Designing a minibinder against arsenate reductase

The target is an arsenate reductase from Bacteria candidate phyla, or possibly one domain of that protein.

Target sequence: MRAILYDKSCDCPASELARRALADARVDFESRSLEAHPVDRDGALRLARGAKRFLVKTGAGFVRRDAVEEPVSDAQALDWLLHEDGLLRVPVLVWGDLLVRGYTDELYARALAEPPAPS

The starting binder has 79 residues, with two helices joined by a loop.

Starting design: SLIIMIAQEILRRVSRRLRKAARAEAKAAEAEAKKRNPGPSEKERFRLLVQKAQIEARADAKIRALRRLVRLITRIVRQ

Predicted structure:
């Protein structure tokens, strides 16, 4: 399954680091820039509802959520995914049923260590 | 039901122990790697982060399997 990285093309160091980390790990991915394809509240909720596993940056660390075992409410999804300007926080990586919000080295290392979704 | 409560408490306790053991294992692997190469390159540092993350991911998989078992027990007891 090809990964989708929602990002910004400029003025976003976290987006640059995410693209570099995926390229260095040789992950096949497509960038979808928020500048060209803005993702609003409804779009953010659609992304969250498609995910079964979440990795979400929390300052210097991150939280992992198994959404099958502990469902993610719309309110929680918006708190994680939506910027105060009504657009998706970037970067967001959607990789099968895994959704990753934000960038740290530790967060992306964990994303790369996630087992594949069971078939 | 008393059986459900015991199973849930066992799940909580085993989950905490598995996570603690995984963190300890990841820390030990990091310390061993630093003894072998105290100044790793940026790419080596990232590979080590992935190795640590793999240890933690394996623990989470065990916990997920245990939660599924507890849910099965709960359904059986409530039938």
């Amino acid at each position: 399954m090809r990964a989708i990285l929602y990002d910004k093309s400029c003025d976003c160091p976290a987006s640059e680091l995410a693209r570099r980390a995926l390229a260095d790990a040789r992950v096949d991915f497509e960038s979808r820039s928020l500048e060209a394809h803005p993702v609003d509240r409804d779009g953010a909720l659609r992304l969250a509802r498609g995910a079964k596993r979440f990795l979400v940056k929390t300052g210097a660390g991150f939280v992992r959520r198994d959404a099958v075992e502990e469902p993610v409410s719309d309110a929680q999804a918006l708190d994680w995914l939506l910027h105060e300007d009504g657009l998706l926080r970037v970067p967001v990586l959607v990789w099968g049923d895994l959704l990753v919000r934000g960038y740290t080295d530790e967060l992306y290392a964990r994303a790369l260590a996630e087992p594949p979704a069971p078939s | 039901s008393l059986i459900i409560m015991i199973a849930q408490e066992i799940l909580r306790r085993v989950s905490r122990r598995l996570r603690k053991a995984a963190r300890a294992e990841a820390k030990a692997a990091e310390a061993e790697a630093k003894k072998r190469n105290p100044g790793p390159s940026e790419k080596e540092r990232f590979r080590l982060l992935v190795q640590k993350a793999q240890i933690e991911a394996r623990a989470d998989a065990k916990i997920r399997a245990l939660r599924r078992l507890v849910r099965l027990i709960t359904r059986i007891v409530r039938q």

The site centres on a helical stretch of the target, where D105, E106 and R110 supply charges and A109, L112 and A113 offer nonpolar surface. Target E69 lies in a nearby loop. The binder begins with its second helix against this site, and each variant is compared with the best design so far, called the working design. All structures and binding outcomes here are computed, not measured.

What does K27E, a charge reversal in the binder's first helix, do? It is predicted to be helpful. Neither lysine nor glutamate keeps steady contact with the target, so the interface offers no explanation. E27 enters the working design.

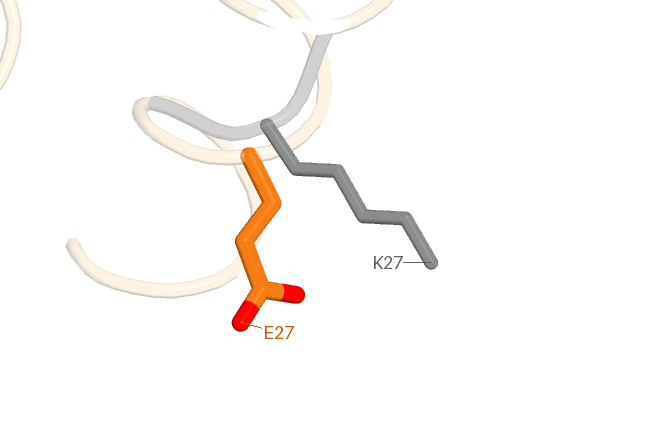
K27E, with no target residue close enough to draw; close-ups show old side chains in gray, new ones in orange and target residues in blue. Throughout, dashed lines are the polar contacts of just the one model drawn; a bond that most other predictions lack is treated as absent in the text.

How do E9R, A29V, L49A and T74V fare together? They rank far worse. Only position 49 touches the target: leucine rests against target D105 and E106, whereas alanine just grazes A109. Binder R45 also loses its salt bridge to target D105, although binder A53 gains contact with A109. Lost leucine packing is a plausible cause, but L49A is not tested alone.

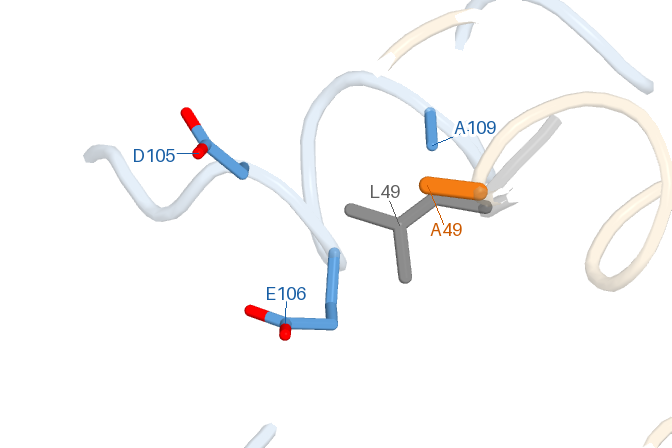
L49A beside target D105, E106 and A109.

What about R45G, A57I, D60Q and R71K, all in the second helix? This variant is predicted to bind worse. Isoleucine at 57 reaches beyond target A113 to R110 and P115. However, the other replacements remove the salt bridges to target D105, R110 and E69, respectively, and binder R67 leaves E69. The added packing may not repay those losses, and glycine may also loosen the helix.

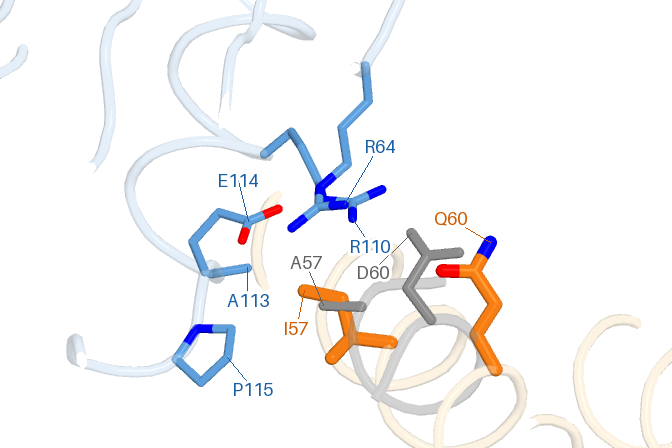
A57I and D60Q with target R64, R110, A113, E114 and P115.

What happens with R45M alone? The ranking is essentially unchanged, and the working design keeps arginine. Methionine gives up the salt bridge to target D105 and finds no lasting contact in exchange. That bridge appears dispensable, perhaps because exposed charges are nearly as well satisfied by water.

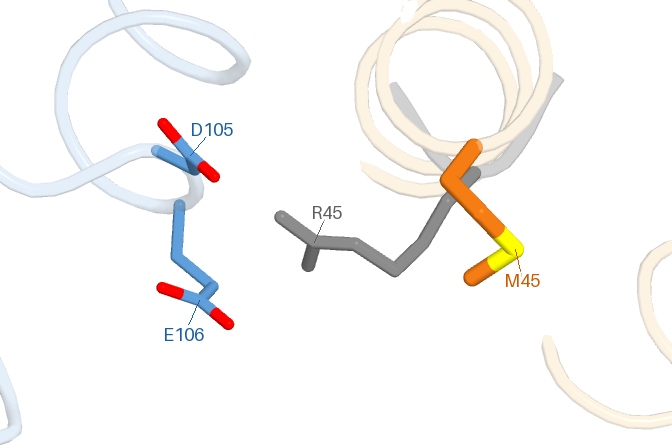
R45M near target D105 and E106.

How does the complex respond to F46G? The replacement is predicted to destabilize it severely. The binder's phenylalanine, early in the second helix, lies against target D105, Y108, A109 and L112. Glycine has no side chain to cover that surface, and the binder can no longer be placed reliably. This suggests that the ring anchors the interface.

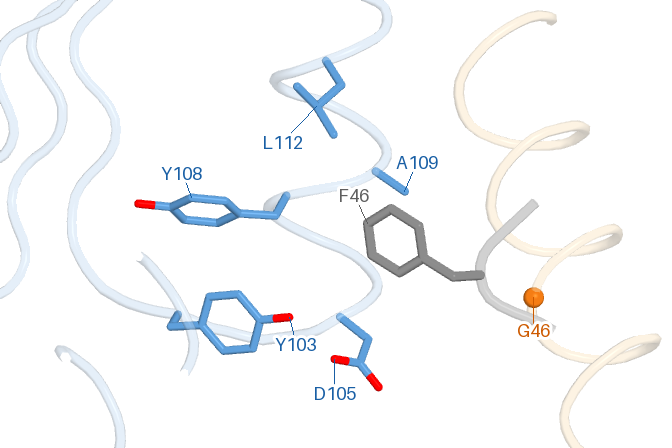
F46G with target Y103, D105, Y108, A109 and L112.

What does A57N do further along that helix? By the model, the variant is much less likely to bind. Alanine sits against target A113, while asparagine leaves the binding arrangement uncertain. A polar amide may be poorly suited to this nonpolar contact. Size alone seems an unlikely explanation, since isoleucine was accommodated here in the earlier combination.

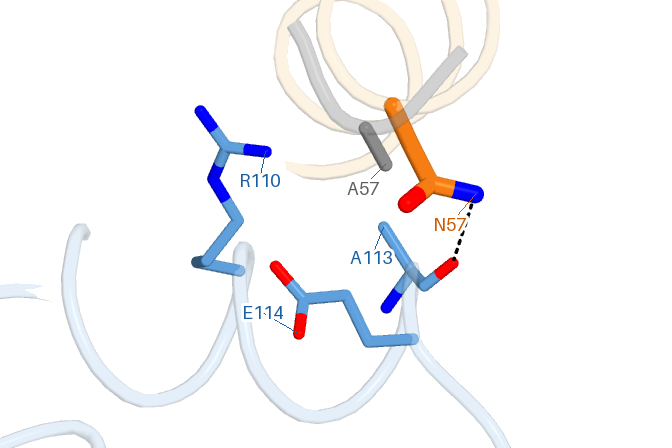
A57N beside target R110, A113 and E114.

What comes of G39H, in the binder's connecting loop? It ranks better and is carried forward. Neither residue has a persistent contact with the target. Histidine could alter the shape or flexibility of the loop, but the contacts do not account for the gain.

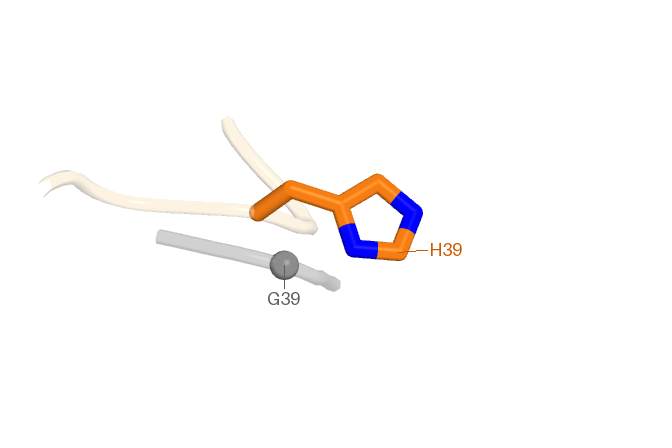
G39H, with no target residue close enough to draw.

How does F46I compare with the working design? It is predicted to bind far worse. Isoleucine retains contact with target D105 but loses Y108, A109 and L112, while binder A57 gains contact with A113. Hydrophobicity alone is apparently insufficient: a short, branched side chain may be unable to cover the same surface as a flat ring.

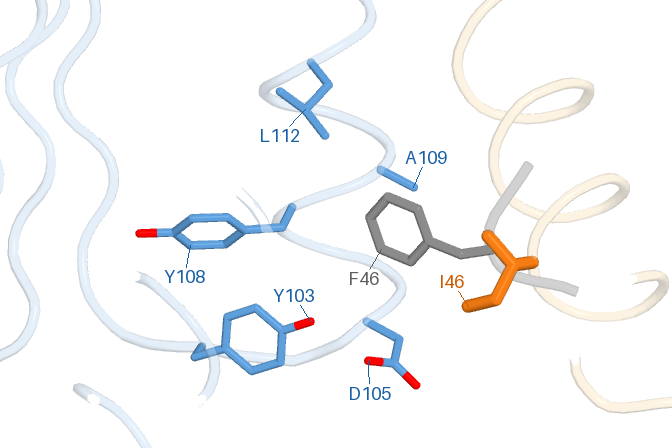
F46I with target Y103, D105, Y108, A109 and L112.

What is the effect of R36K, in the first helix? It is predicted to be harmless, with no real gain, and is not adopted. The positive charge is preserved and neither side chain steadily touches the target, which fits the unchanged ranking.

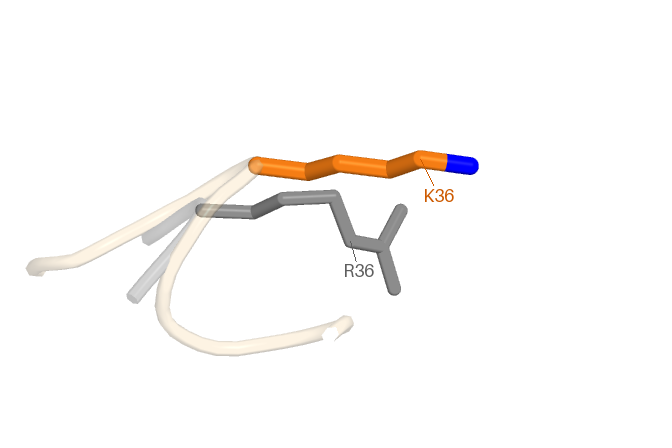
R36K, with no target residue close enough to draw.

And D60W, in the second helix? The model rates it less likely to bind. Aspartate forms a salt bridge with target R110, which tryptophan only brushes. Binder R64 now lies near that same positive residue, and binder R45 and R67 lose their contacts with target D105 and E69. Binder A53 gains contact with A109, but bulk seems a poor substitute for a complementary charge.

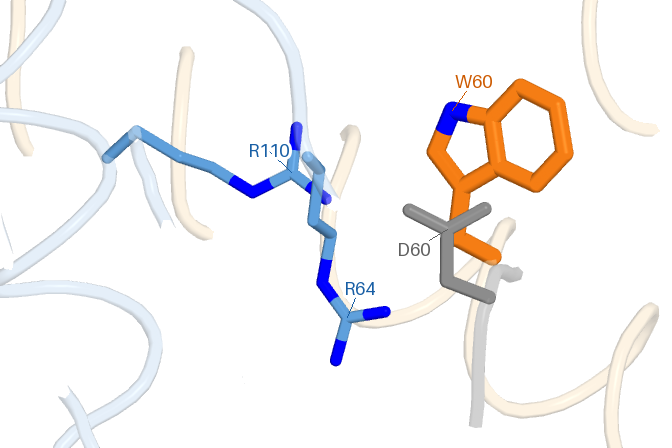
D60W with target R64 and R110.

Where does F46P land? It ranks worse, though the drop is smaller than with glycine or isoleucine. Proline keeps none of the ring's contacts. Elsewhere, binder R19 replaces R71 as the partner of target E69, binder R67 pairs with target D66, and binder A57 meets A113. These adjustments may cushion the loss.

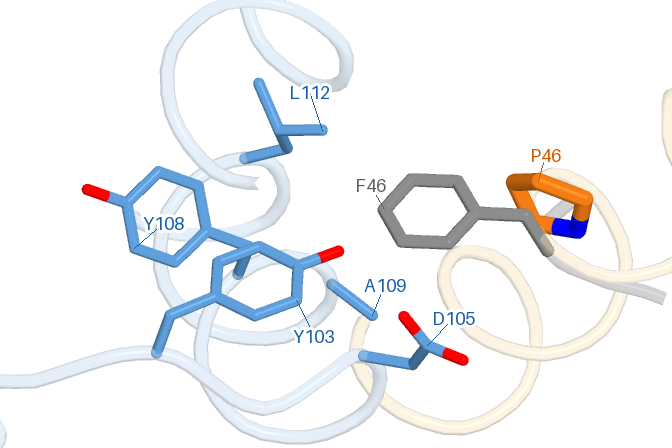
F46P with target Y103, D105, Y108, A109 and L112.

What follows from combining E42Y, R45Y, A53P and Q54L? The set is predicted to be very harmful, and no dependable binding position emerges. Before the change, binder R45 pairs with target D105, A53 lies against R110 and Q54 against A113, while E42 has no steady partner. A proline in mid-helix could disrupt the backbone, though the combination prevents singling it out.

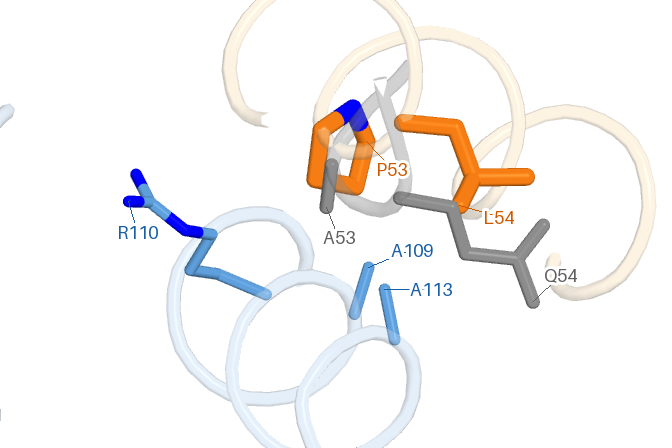
A53P and Q54L with target A109, R110 and A113.

How does F46E fare? The variant is predicted to bind much worse, with no convincing placement on the target. The ring's packing is gone, and a carboxylate in its place would face nonpolar A109 and L112 and the like charge of target D105. Both mismatches probably contribute.

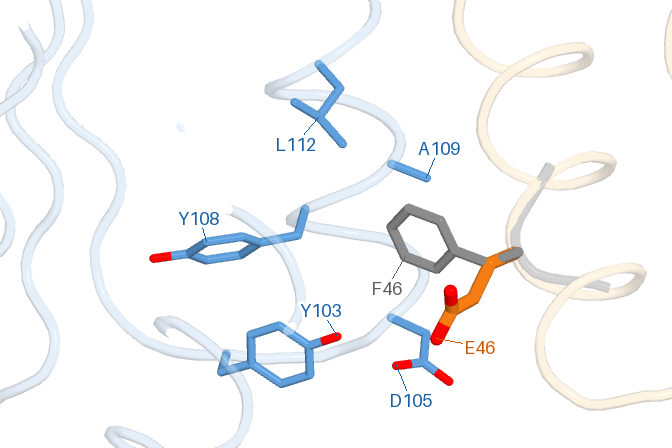
F46E with target Y103, D105, Y108, A109 and L112, the two designs superimposed.

What do A26V, A28K, V50L and R67Y do together? They are predicted to stabilize the complex, and all four join the working design. Positions 26 and 28 remain out of contact. Valine at 50 touches target A109, but leucine also reaches L112, and tyrosine at 67 preserves the packing against target E69.

The surroundings shift too. Binder R19 takes over the salt bridge to E69 from R71, and A57 gains contact with target A113. Binder F46 loses target Y108, and binder R64 approaches the like-charged target R53. This variant alone cannot show which replacement is responsible for the gain.

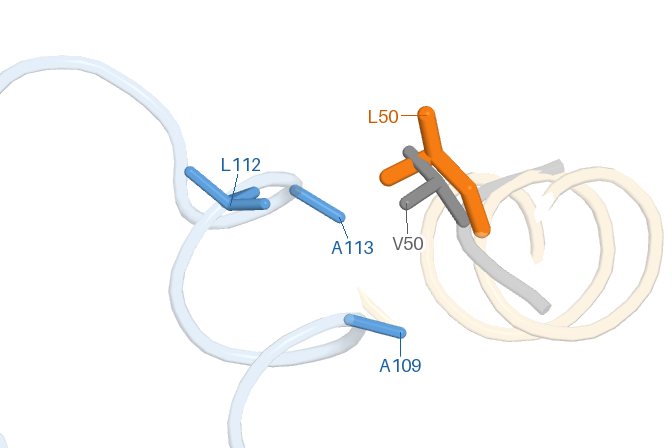
V50L with target A109, L112 and A113.

What happens when L50V restores the valine and leaves the other three in place? It ranks worse. Position 50 keeps target A109 but loses L112. Target E69 switches from binder R19 back to R71, and binder A57 and D60 lose contact with target A113 and R64, respectively. This isolates a benefit of leucine, probably from its longer reach across the nonpolar patch.

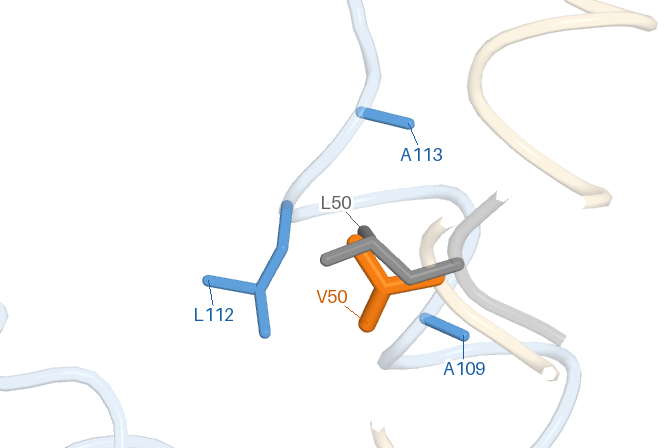
L50V with target A109, L112 and A113.

What about L50N? The predicted harm is large. The binder settles in a different position, with asparagine against target L17 instead of A109 and L112. Asparagine is close to leucine in size but polar, so the original site seems to need nonpolar character as well as length.

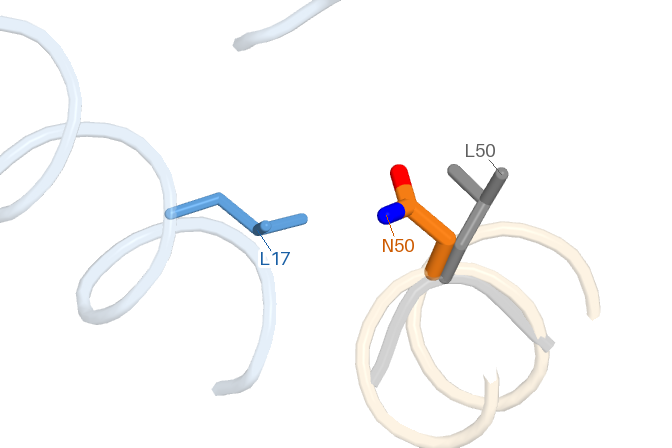
L50N near target L17, the two designs superimposed.

How do Q54Y, I63E, R64A and Y67D perform as a group? They rank far worse, and the binder's placement becomes unreliable. In the working design, Q54 touches target A113, I63 grazes E69 and Y67 rests on it. Binder R64 lies against target R53, D66 and V68, forming a salt bridge with D66. Removing that arginine while adding acids near target E69 could turn attraction into repulsion, although the individual effects are unknown.

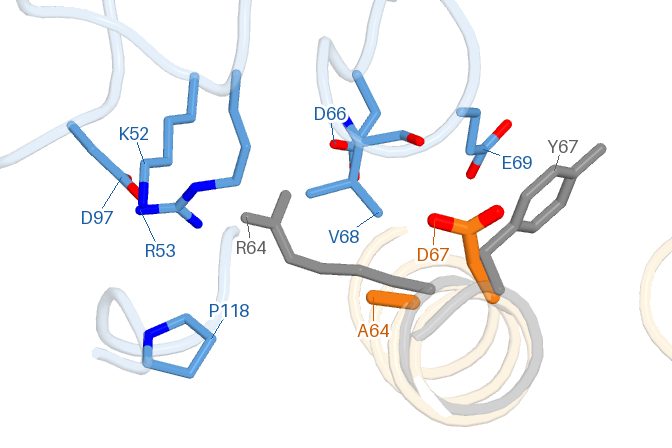
R64A and Y67D with target residues including R53, D66, V68 and E69, the two designs superimposed.

What is the result of L50Q, A53L, A57E and Y67G? By the model, binding becomes far less likely, and the binder moves. The old residues touch target A109, L112, R110, A113 and E69. Now Q50 meets target L17 and hydrogen bonds to D105, L53 meets A14 and L17, E57 pairs with target K57, and G67 has no steady partner. The new contacts apparently do not compensate for leaving the original patch.

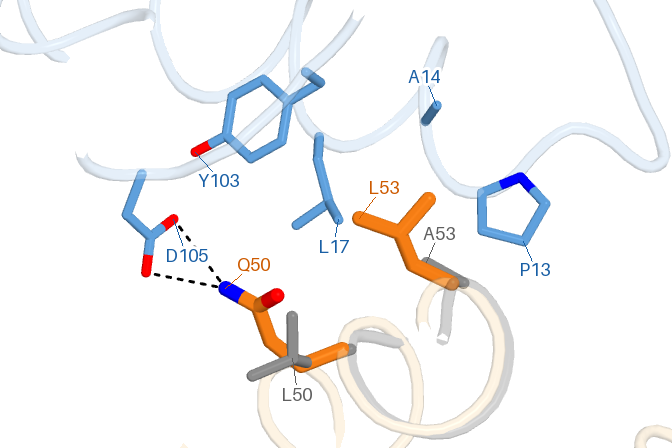
A53L and L50Q with target P13, A14, L17, Y103 and D105, the two designs superimposed.

What do F46Y, L49F, E56R and Y67D yield? They are predicted to destabilize the complex greatly, leaving no trustworthy arrangement. Larger side chains at 46 and 49 might crowd the target helix around D105. Arginine replaces a glutamate that skims positive target R110, and aspartate replaces the tyrosine on negative E69, so repulsion is possible at both places. No single replacement can be blamed.

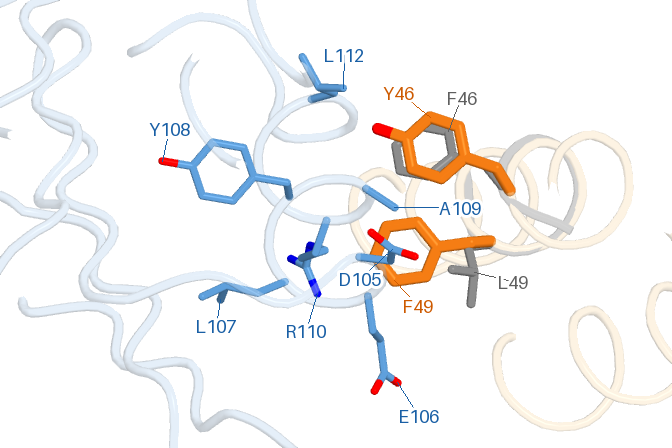
L49F and F46Y with target residues including D105, E106, A109 and L112, the two designs superimposed.

The best design overall therefore carries A26V, K27E, A28K, G39H, V50L and R67Y. It ranks far better than the start, and its interface is predicted with confidence.

Final design: SLIIMIAQEILRRVSRRLRKAARAEVEKAEAEAKKRNPHPSEKERFRLLLQKAQIEARADAKIRALYRLVRLITRIVRQ

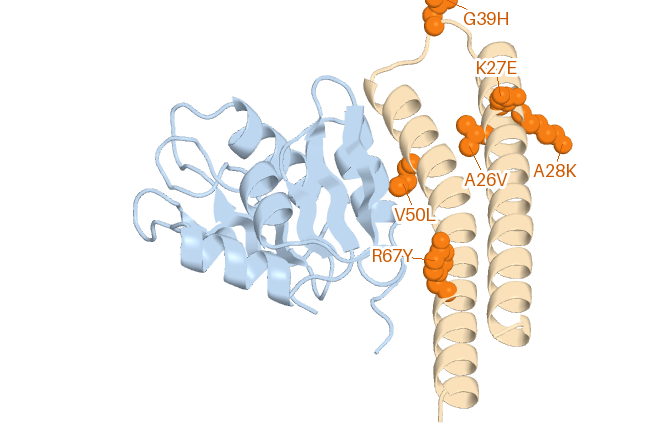
The final complex, with the target in pale blue, the binder in pale orange and side chains that differ from the start as orange spheres.

So what does this target want from a binder? The predictions favor a helix that lays nonpolar side chains over target A109, L112 and A113. The clearest preferences are phenylalanine at binder position 46 and leucine at 50. Leucine at 49 and alanine at 53 and 57 line the same face, though the evidence for 49 and 53 comes only from combined replacements.

Around that core, the predictions favor aspartate at 60, which pairs with target R110 and R64. Binder R19, R64 and Y67 meet target D66 and E69, but their separate contributions are untested, and the salt bridge from binder R45 appears optional. The predictions argue against losing the ring at 46, shortening 50, putting polar residues at 50 or 57, and trading the acid at 60 for bulk. More tentatively, they discourage proline in mid-helix and acids facing target E69.